# Editing an antibody Fv against a Pseudomonas MarR regulator

The target was a DNA-binding transcriptional regulator of the MarR family from Pseudomonas, possibly a single domain of it. The site combined a helical surface, where charged and hydrophobic side chains lay close together, with neighbouring strands and loops.

Target sequence: MLDLKHQSTQQAAMEAFFFGYQAFTAKADEMLERRGLSRVHQRIVFFIARYPTLSVKELLALLGVSKQALNMPLRQLLEMHLVDSVASEADKRKRLLQLTTEGARFEESLRREQVKLLERVFAEAGEAAVDGWLAVNQALGKSHASAD

Starting Fv: VH: EVQLQESGPSLVKPSQTLSLTCSVTGDSLKILFVSWIRKFPGNKLEYMGYIDYDGDTEYHPSLKSRISITRDTSKNQYYLQLNSVTTEDTATYYCASYSALVWGAGTTVTVSS VL: DIVLTQSPATLSVTPGDSVSLSCRASQSVKRFLHWYQQKSHESPRLLIKYATDLVSGIPSRFSGSGSGTDFTLSINSVETEDFGMYFCQQSNNVPFTFGGGTKLEIK

Folding the sequences together gives this model.
Amino acid sequence: MLDLKHQSTQQAAMEAFFFGYQAFTAKADEMLERRGLSRVHQRIVFFIARYPTLSVKELLALLGVSKQALNMPLRQLLEMHLVDSVASEADKRKRLLQLTTEGARFEESLRREQVKLLERVFAEAGEAAVDGWLAVNQALGKSHASAD
Amino acid sequence: EVQLQESGPSLVKPSQTLSLTCSVTGDSLKILFVSWIRKFPGNKLEYMGYIDYDGDTEYHPSLKSRISITRDTSKNQYYLQLNSVTTEDTATYYCASYSALVWGAGTTVTVSS
Amino acid sequence: DIVLTQSPATLSVTPGDSVSLSCRASQSVKRFLHWYQQKSHESPRLLIKYATDLVSGIPSRFSGSGSGTDFTLSINSVETEDFGMYFCQQSNNVPFTFGGGTKLEIK
Repeated sequence: MLDLKHQSTQQAAMEAFFFGYQAFTAKADEMLERRGLSRVHQRIVFFIARYPTLSVKELLALLGVSKQALNMPLRQLLEMHLVDSVASEADKRKRLLQLTTEGARFEESLRREQVKLLERVFAEAGEAAVDGWLAVNQALGKSHASAD
Repeated sequence: EVQLQESGPSLVKPSQTLSLTCSVTGDSLKILFVSWIRKFPGNKLEYMGYIDYDGDTEYHPSLKSRISITRDTSKNQYYLQLNSVTTEDTATYYCASYSALVWGAGTTVTVSS
Repeated sequence: DIVLTQSPATLSVTPGDSVSLSCRASQSVKRFLHWYQQKSHESPRLLIKYATDLVSGIPSRFSGSGSGTDFTLSINSVETEDFGMYFCQQSNNVPFTFGGGTKLEIK
């Protein structure tokens, strides 16, 4: 309780971002844990769903993780038959990642819970706040992506 | 559909190097990881290691000093080399896809004088 | 290394019996536990992946249950083609490890 009277806008934003992220991830984390999975698994299936002709090299670049950090989660998703690989039509020597039917359902179920939360919170916060939230987060994302 | 088949000598003398080949036919680009597994007399199975889509390997710690897994992508072949073999290396050797959905037929190797 | 202990070592049954095979891990493998069948003169065949998920083409009389450290493979009404060896395998930690196997044989 001490010193809460002197929060800067920056300190308040850091706290809000921390607790907002916890709330945003809470339900998906529950669903992942019941399957023995982690957020890395969710990020993998999310990017494969978004970019259905994604190579392993491109996935590494998007995730920003080492190959060692990718290999075990990717292998587990292959074992579970949530992800598989296919030949590229453009270059048949190239291996591309795709979700299986089961993998697509799993990814959609995680994303649906997060979308439901955003819909409720956006309706409560109003259009001006949503526009501001988008502007701030897009600026943050642009600053990070330039390093990649 | 993917098929794997092991080949190599059935008899190797102690202290020599065991060399085996895994030939992949069919839709070989669905294979991102290839594993080697062996079954000892008495039905004990041991996971030996794997090679990944970039040719990087991970080995069982007990074998790390004498095992090598390599590949030739132009031939769709994967290779196992086990150095300094003893009679305790007598086993049936398998290659398998990473998801373990497809195993080769296996090849039996006896290590004997 | 994670040790997988399978019991019983041998199970003698008559076709039509229902059986359960046990696999116990020395530490949690979450749900990354798989069941294989190996018949005489054949390659190992994956039956159950991820503790509970029946592989396409495997008869529905096979089922898997458990998580963490205790896992069970169940066969409802054993058929003559089911006799052979059954292995569990974990893929939660390197090195991957197998259980010692359960032999299912005709009584």

All structures and effects on binding were computed, and none was tested experimentally. Numbering is sequential along each chain. Antibody residues carry the prefix VH or VL, and residues without a prefix belong to the target. Each candidate was made from and compared with the current lead, initially the starting Fv.

## CDR-H1, CDR-L1 and their neighbours

The first candidate, VH S28N + VH I31T + VL F32H, was inferior by the score. In the current lead, VH S28 grazed R95, VH I31 hydrogen-bonded to it through the backbone, and VL F32 rested against Q76 and M80. A more polar histidine may have suited that methionine less well. However, the candidate could not be placed reliably on the target, so its new contacts were unknown.

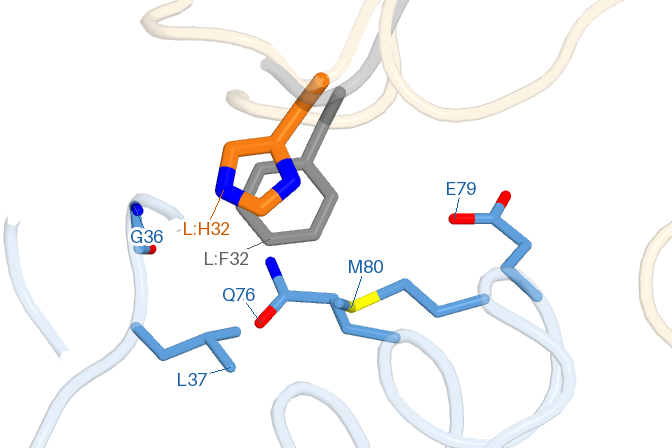
VL F32H, overlaid on the earlier pose near G36, Q76 and M80, with the old side chain gray, the new one orange and target residues blue. These views use one predicted model apiece and draw its polar contacts as dashes; the text follows the consensus of the predictions, so the two can differ.

With VH L32K + VL K30Q + VL R31D, computed binding went down. VH L32 had nestled among L78, S85 and R95, while VL K30 and VL R31 touched G36 and R35, respectively. No dependable pose emerged. A lysine between hydrophobic L78 and positive R95 was a plausible liability, whatever an aspartate might have offered R35.

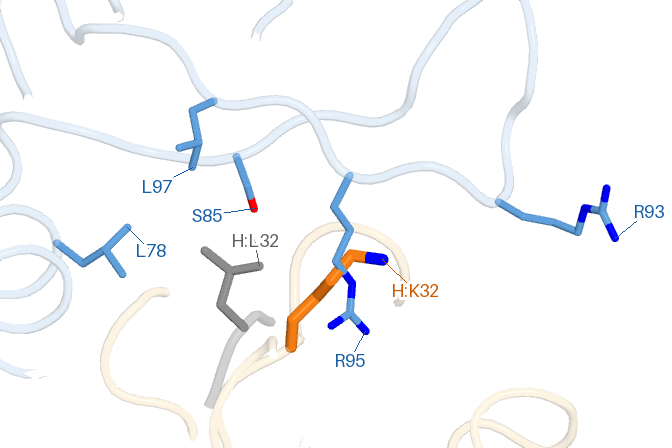
VH L32K, overlaid on the earlier pose beside L78, S85 and R95.

VH S99M + VL F32L was expected to reduce affinity. VH S99, in CDR-H3, had only brushed L78 and E79. Methionine may have been too long there, or leucine may have covered Q76 and M80 less well than the aromatic ring. The candidate's placement was too uncertain to tell.

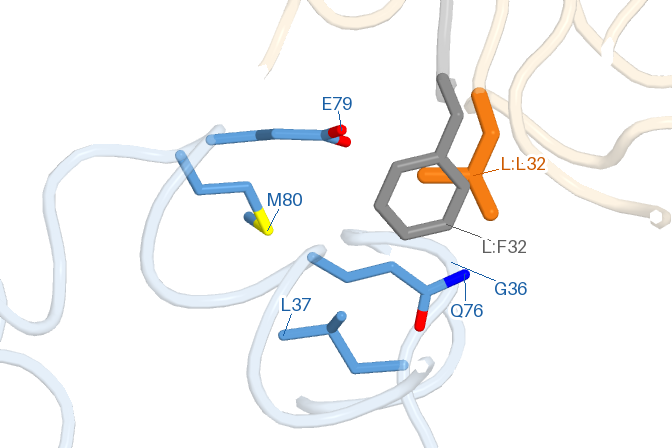
VL F32L with G36, Q76 and M80.

The candidate carrying VH L32P + VH Y98K scored as inferior. VH Y98 had lain against R75, so lysine risked charge repulsion. Proline would restrict a loop whose backbone bonded to the target. Both explanations remained inferences, since the model found no convincing arrangement.

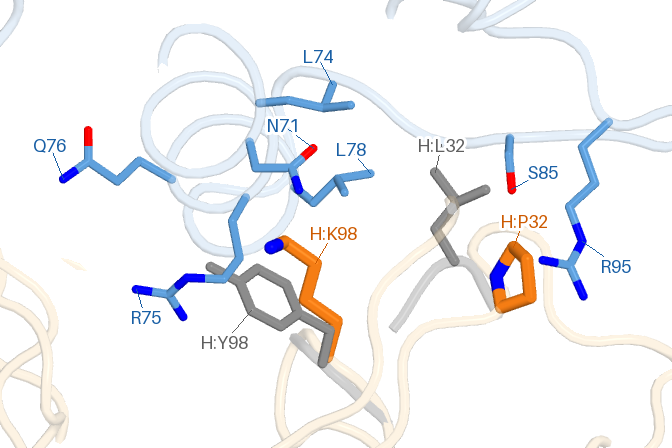
VH L32P + VH Y98K, superimposed on the earlier pose near R75, L78, S85 and R95.

For VH L32T + VL K49N, computed binding fell. Framework residue VL K49 had made only glancing contact with E79, M80 and H81. Threonine, shorter and more polar than leucine, may have left the space beside L78 underfilled, but there was no reliable pose to show this, and neither edit was tried alone.

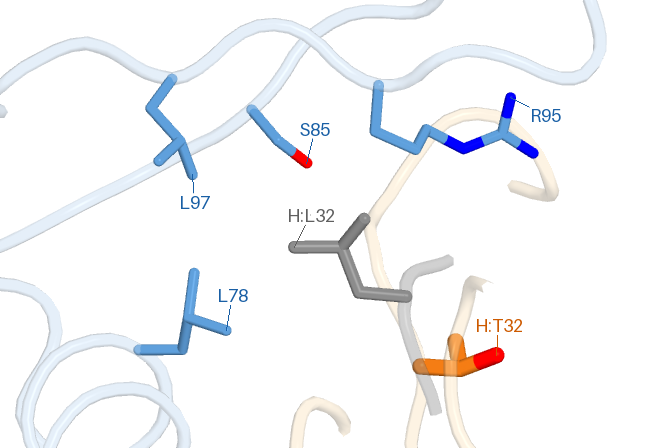
VH L32T among L78, S85, R95 and L97.

## CDR-H2 and the surface from K67 to R75

VH D54Y + VL F96R was expected to reduce affinity. VH D54 had formed a salt bridge with K67, alongside VH D52 and VH D56, and VL F96 had leaned on M72 and R75. The new geometry was unresolved, but removing a negative charge near lysine and adding a positive one near arginine both seemed poor matches for this basic surface.

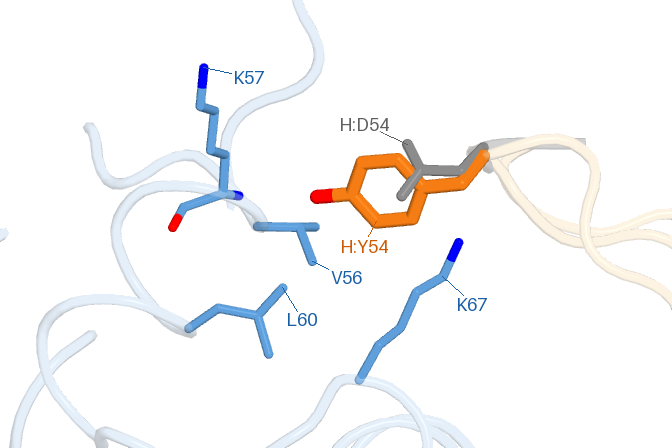
VH D54Y, overlaid on the earlier pose near V56, K57 and K67.

Pairing VH Y53K + VH Y98L lowered computed binding. VH Y53 had packed against V56, K67 and N71 and hydrogen-bonded to N71, while VH Y98 contacted R75. Lysine would give up the ring's broad surface and bring a like charge toward K67. With both tyrosines replaced and no trustworthy pose, the cost could not be assigned to either edit.

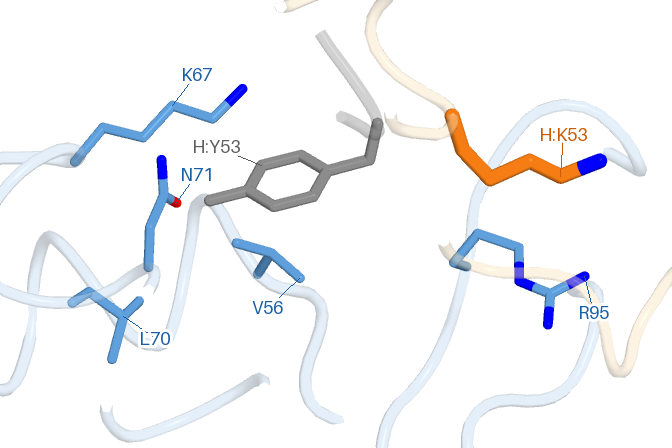
VH Y53K with V56, K67 and N71.

## The target strands and adjoining helix

VH L29W + VH K30N was inferior by the score. The backbone of VH L29 had hydrogen-bonded to S85 and R95, and that of VH K30 to S85. VH L29 also sat against A87. Backbone bonds can survive a side-chain swap if the loop stays in place, and bulky tryptophan may have displaced it, although the complex was too uncertain to confirm that.

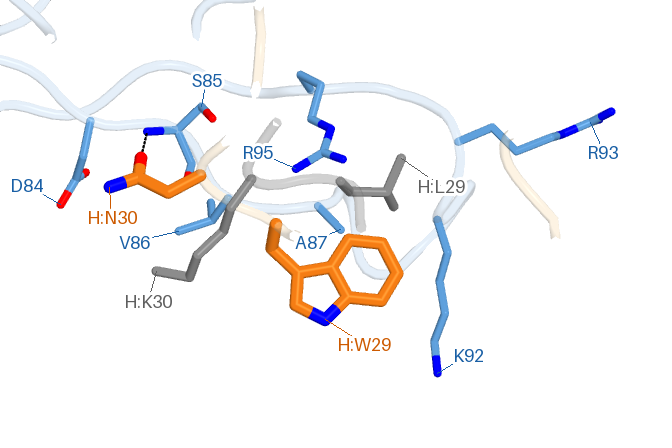
VH L29W + VH K30N near S85, A87, R93 and R95.

After VH F33I + VL F32V + VL H34S, computed binding dropped. VH F33 had covered N71, R75 and L78, VL F32 had met Q76 and M80, and VL H34 had hydrogen-bonded to E79. Smaller replacements probably offered the helix less surface, though their contacts could not be established. The starting Fv remained the current lead.

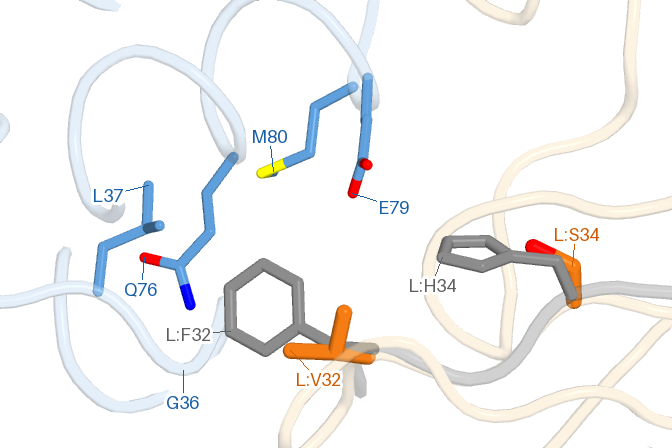
VL F32V + VL H34S beside Q76, E79 and M80.

## CDR-H3 and CDR-L3

VH Y98L + VH S99T was superior by the score and became the current lead. VH L98 only skimmed R75, where tyrosine had packed, but VH T99 settled against L78, which serine had hardly reached. Elsewhere, VH Y47 gained a hydrogen bond to R75 and VL H34 lost its bond to E79.

Threonine adds a methyl group while keeping the hydroxyl, which may have suited the boundary between hydrophobic L78 and charged E79. The edits were not separated, but the result showed that the ring of VH Y98 was dispensable in this setting. It also cast more suspicion on VH Y53K in the earlier pairing.

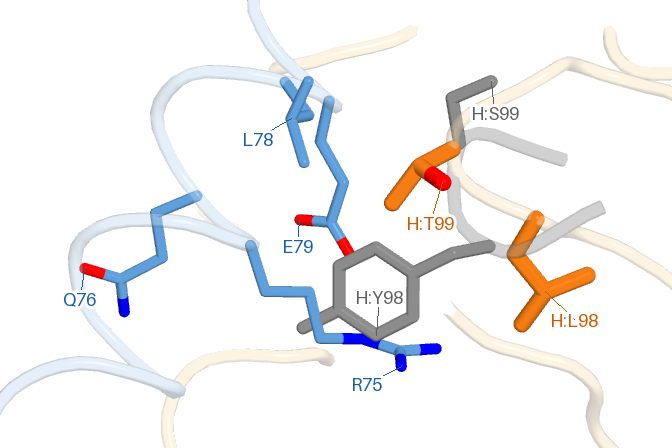
VH Y98L + VH S99T with R75, L78 and E79.

Adding VH L101F + VL N93S was expected to enhance affinity, and both edits were carried forward. Neither original residue had touched the target consistently. VH F101 now lay against E79, while VL S93 lightly brushed M72. VH T99 also gained packing with E79, although the bond from VH Y47 to R75 disappeared. The larger ring may have helped by covering the hydrocarbon part of the glutamate, since even charged residues offer nonpolar surface.

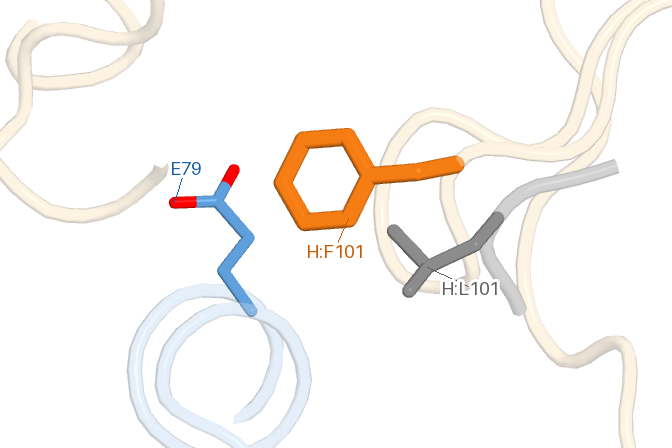
VH L101F beside E79.

With VH K30R + VL T52S + VL F96V, computed binding went up, making this candidate the current lead. VH R30 grazed S85, as the lysine had by this stage, and VL position 52 had no steady contact before or after. VL V96 gave up the ring's packing on M72 and R75, keeping only a faint touch on R75. Meanwhile, VL S91 gained a backbone hydrogen bond to Q76, and VH D56 lost packing against K67. The smaller valine might have let CDR-L3 settle differently, but the contacts did not clearly explain the gain.

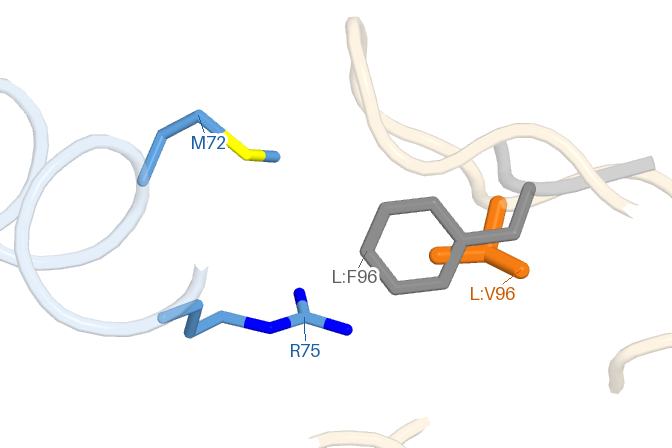
VL F96V with M72 and R75.

## Polar contacts around N71 and E79

VH D52G + VH E58L was far inferior by the score. VH D52 had made a salt bridge to K67 and a hydrogen bond to N71, and glycine kept neither. Packing of VH F33 on L78 and VH Y53 on K67 was also lost. VH position 58 had no stable target contact in either form, so removal of the aspartate was the likelier cause, perhaps compounded by glycine's flexibility.

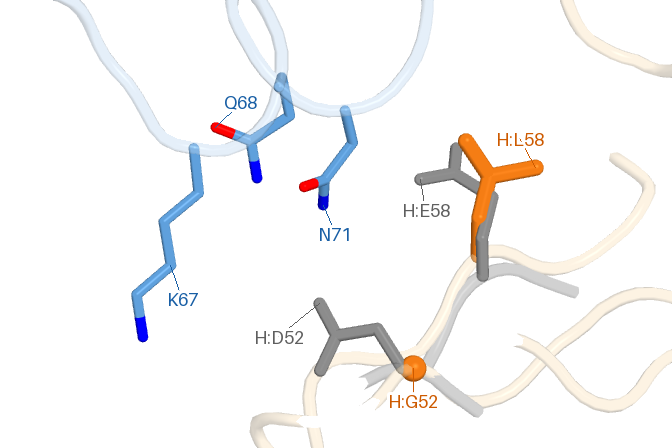
VH D52G + VH E58L near K67, Q68 and N71.

For VL F32Y + VL S91H, computed binding went down sharply. In the current lead, VL F32 rested on G36 and Q76, while VL S91 hydrogen-bonded to E79 and, through its backbone, to Q76. Both replacements were larger and may have crowded this region, though no credible pose was available to check.

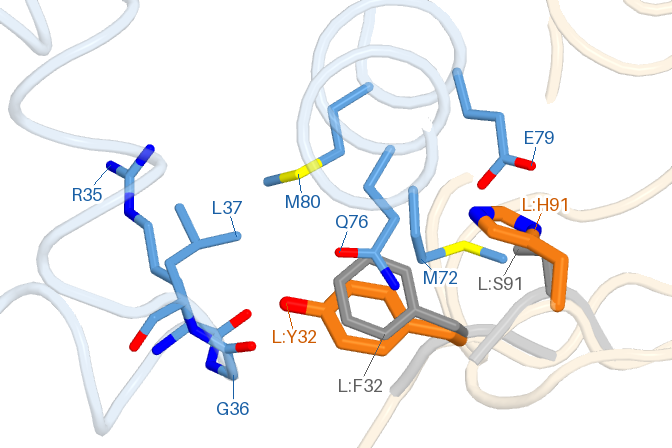
VL F32Y + VL S91H, superimposed on the earlier pose near G36, Q76 and E79.

VH Y50F + VH Y53K was expected to reduce affinity greatly. VH Y50 had packed against R75, and phenylalanine kept its ring while dropping the hydroxyl. The lysine edit again removed the tyrosine that spanned V56, K67 and N71. New contacts could not be assigned, but both candidates containing VH Y53K had scored worse, suggesting that lysine was a poor fit beside K67.

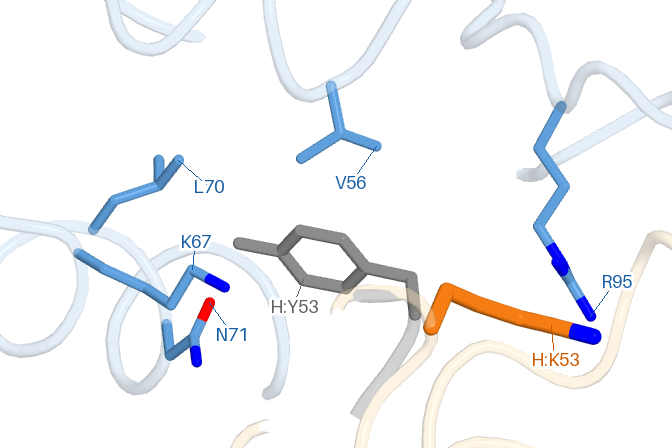
VH Y53K, overlaid on the earlier pose beside V56, K67 and N71.

## The whole interface

The best design carried VH K30R + VH Y98L + VH S99T + VH L101F + VL T52S + VL N93S + VL F96V. It was far superior to the starting Fv by the score, and its interface was predicted with moderate confidence.

Final Fv: VH: EVQLQESGPSLVKPSQTLSLTCSVTGDSLRILFVSWIRKFPGNKLEYMGYIDYDGDTEYHPSLKSRISITRDTSKNQYYLQLNSVTTEDTATYYCASLTAFVWGAGTTVTVSS VL: DIVLTQSPATLSVTPGDSVSLSCRASQSVKRFLHWYQQKSHESPRLLIKYASDLVSGIPSRFSGSGSGTDFTLSINSVETEDFGMYFCQQSNSVPVTFGGGTKLEIK

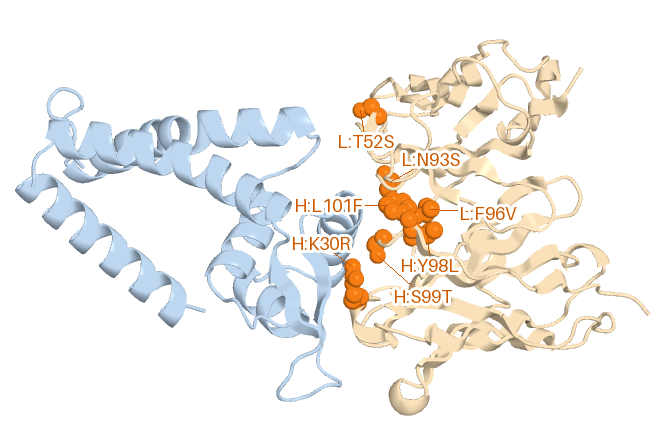
The final complex, with the target pale blue, the binder pale orange and side chains that differ from the start as orange spheres.

Because edits always came in groups, preferences at single positions remained inferences. Around K67 and N71, the predictions favored acidic side chains at VH D52, VH D54 and VH D56, together with the ring and hydroxyl of VH Y53. Along the strands, they favored a CDR-H1 that kept backbone bonds from VH L29 and VH I31, with hydrophobic VH L32 and VH F33 reaching L78 on the adjoining helix.

From R75 to E79, the favored design offered compact VH T99 and aromatic VH F101, while tolerating smaller aliphatic residues at VH 98 and VL 96. Small, polar VL S91 hydrogen-bonded to E79, as did VL H34 once more in the final model. The rings of VL F32 and VL Y50 covered the neighbouring patch of R35, G36, Q76 and M80.

The predictions disfavored combinations that put new positive charges against K67, R75 or R95, removed the acids facing K67, or replaced VH L32, VH Y53 or VL F32.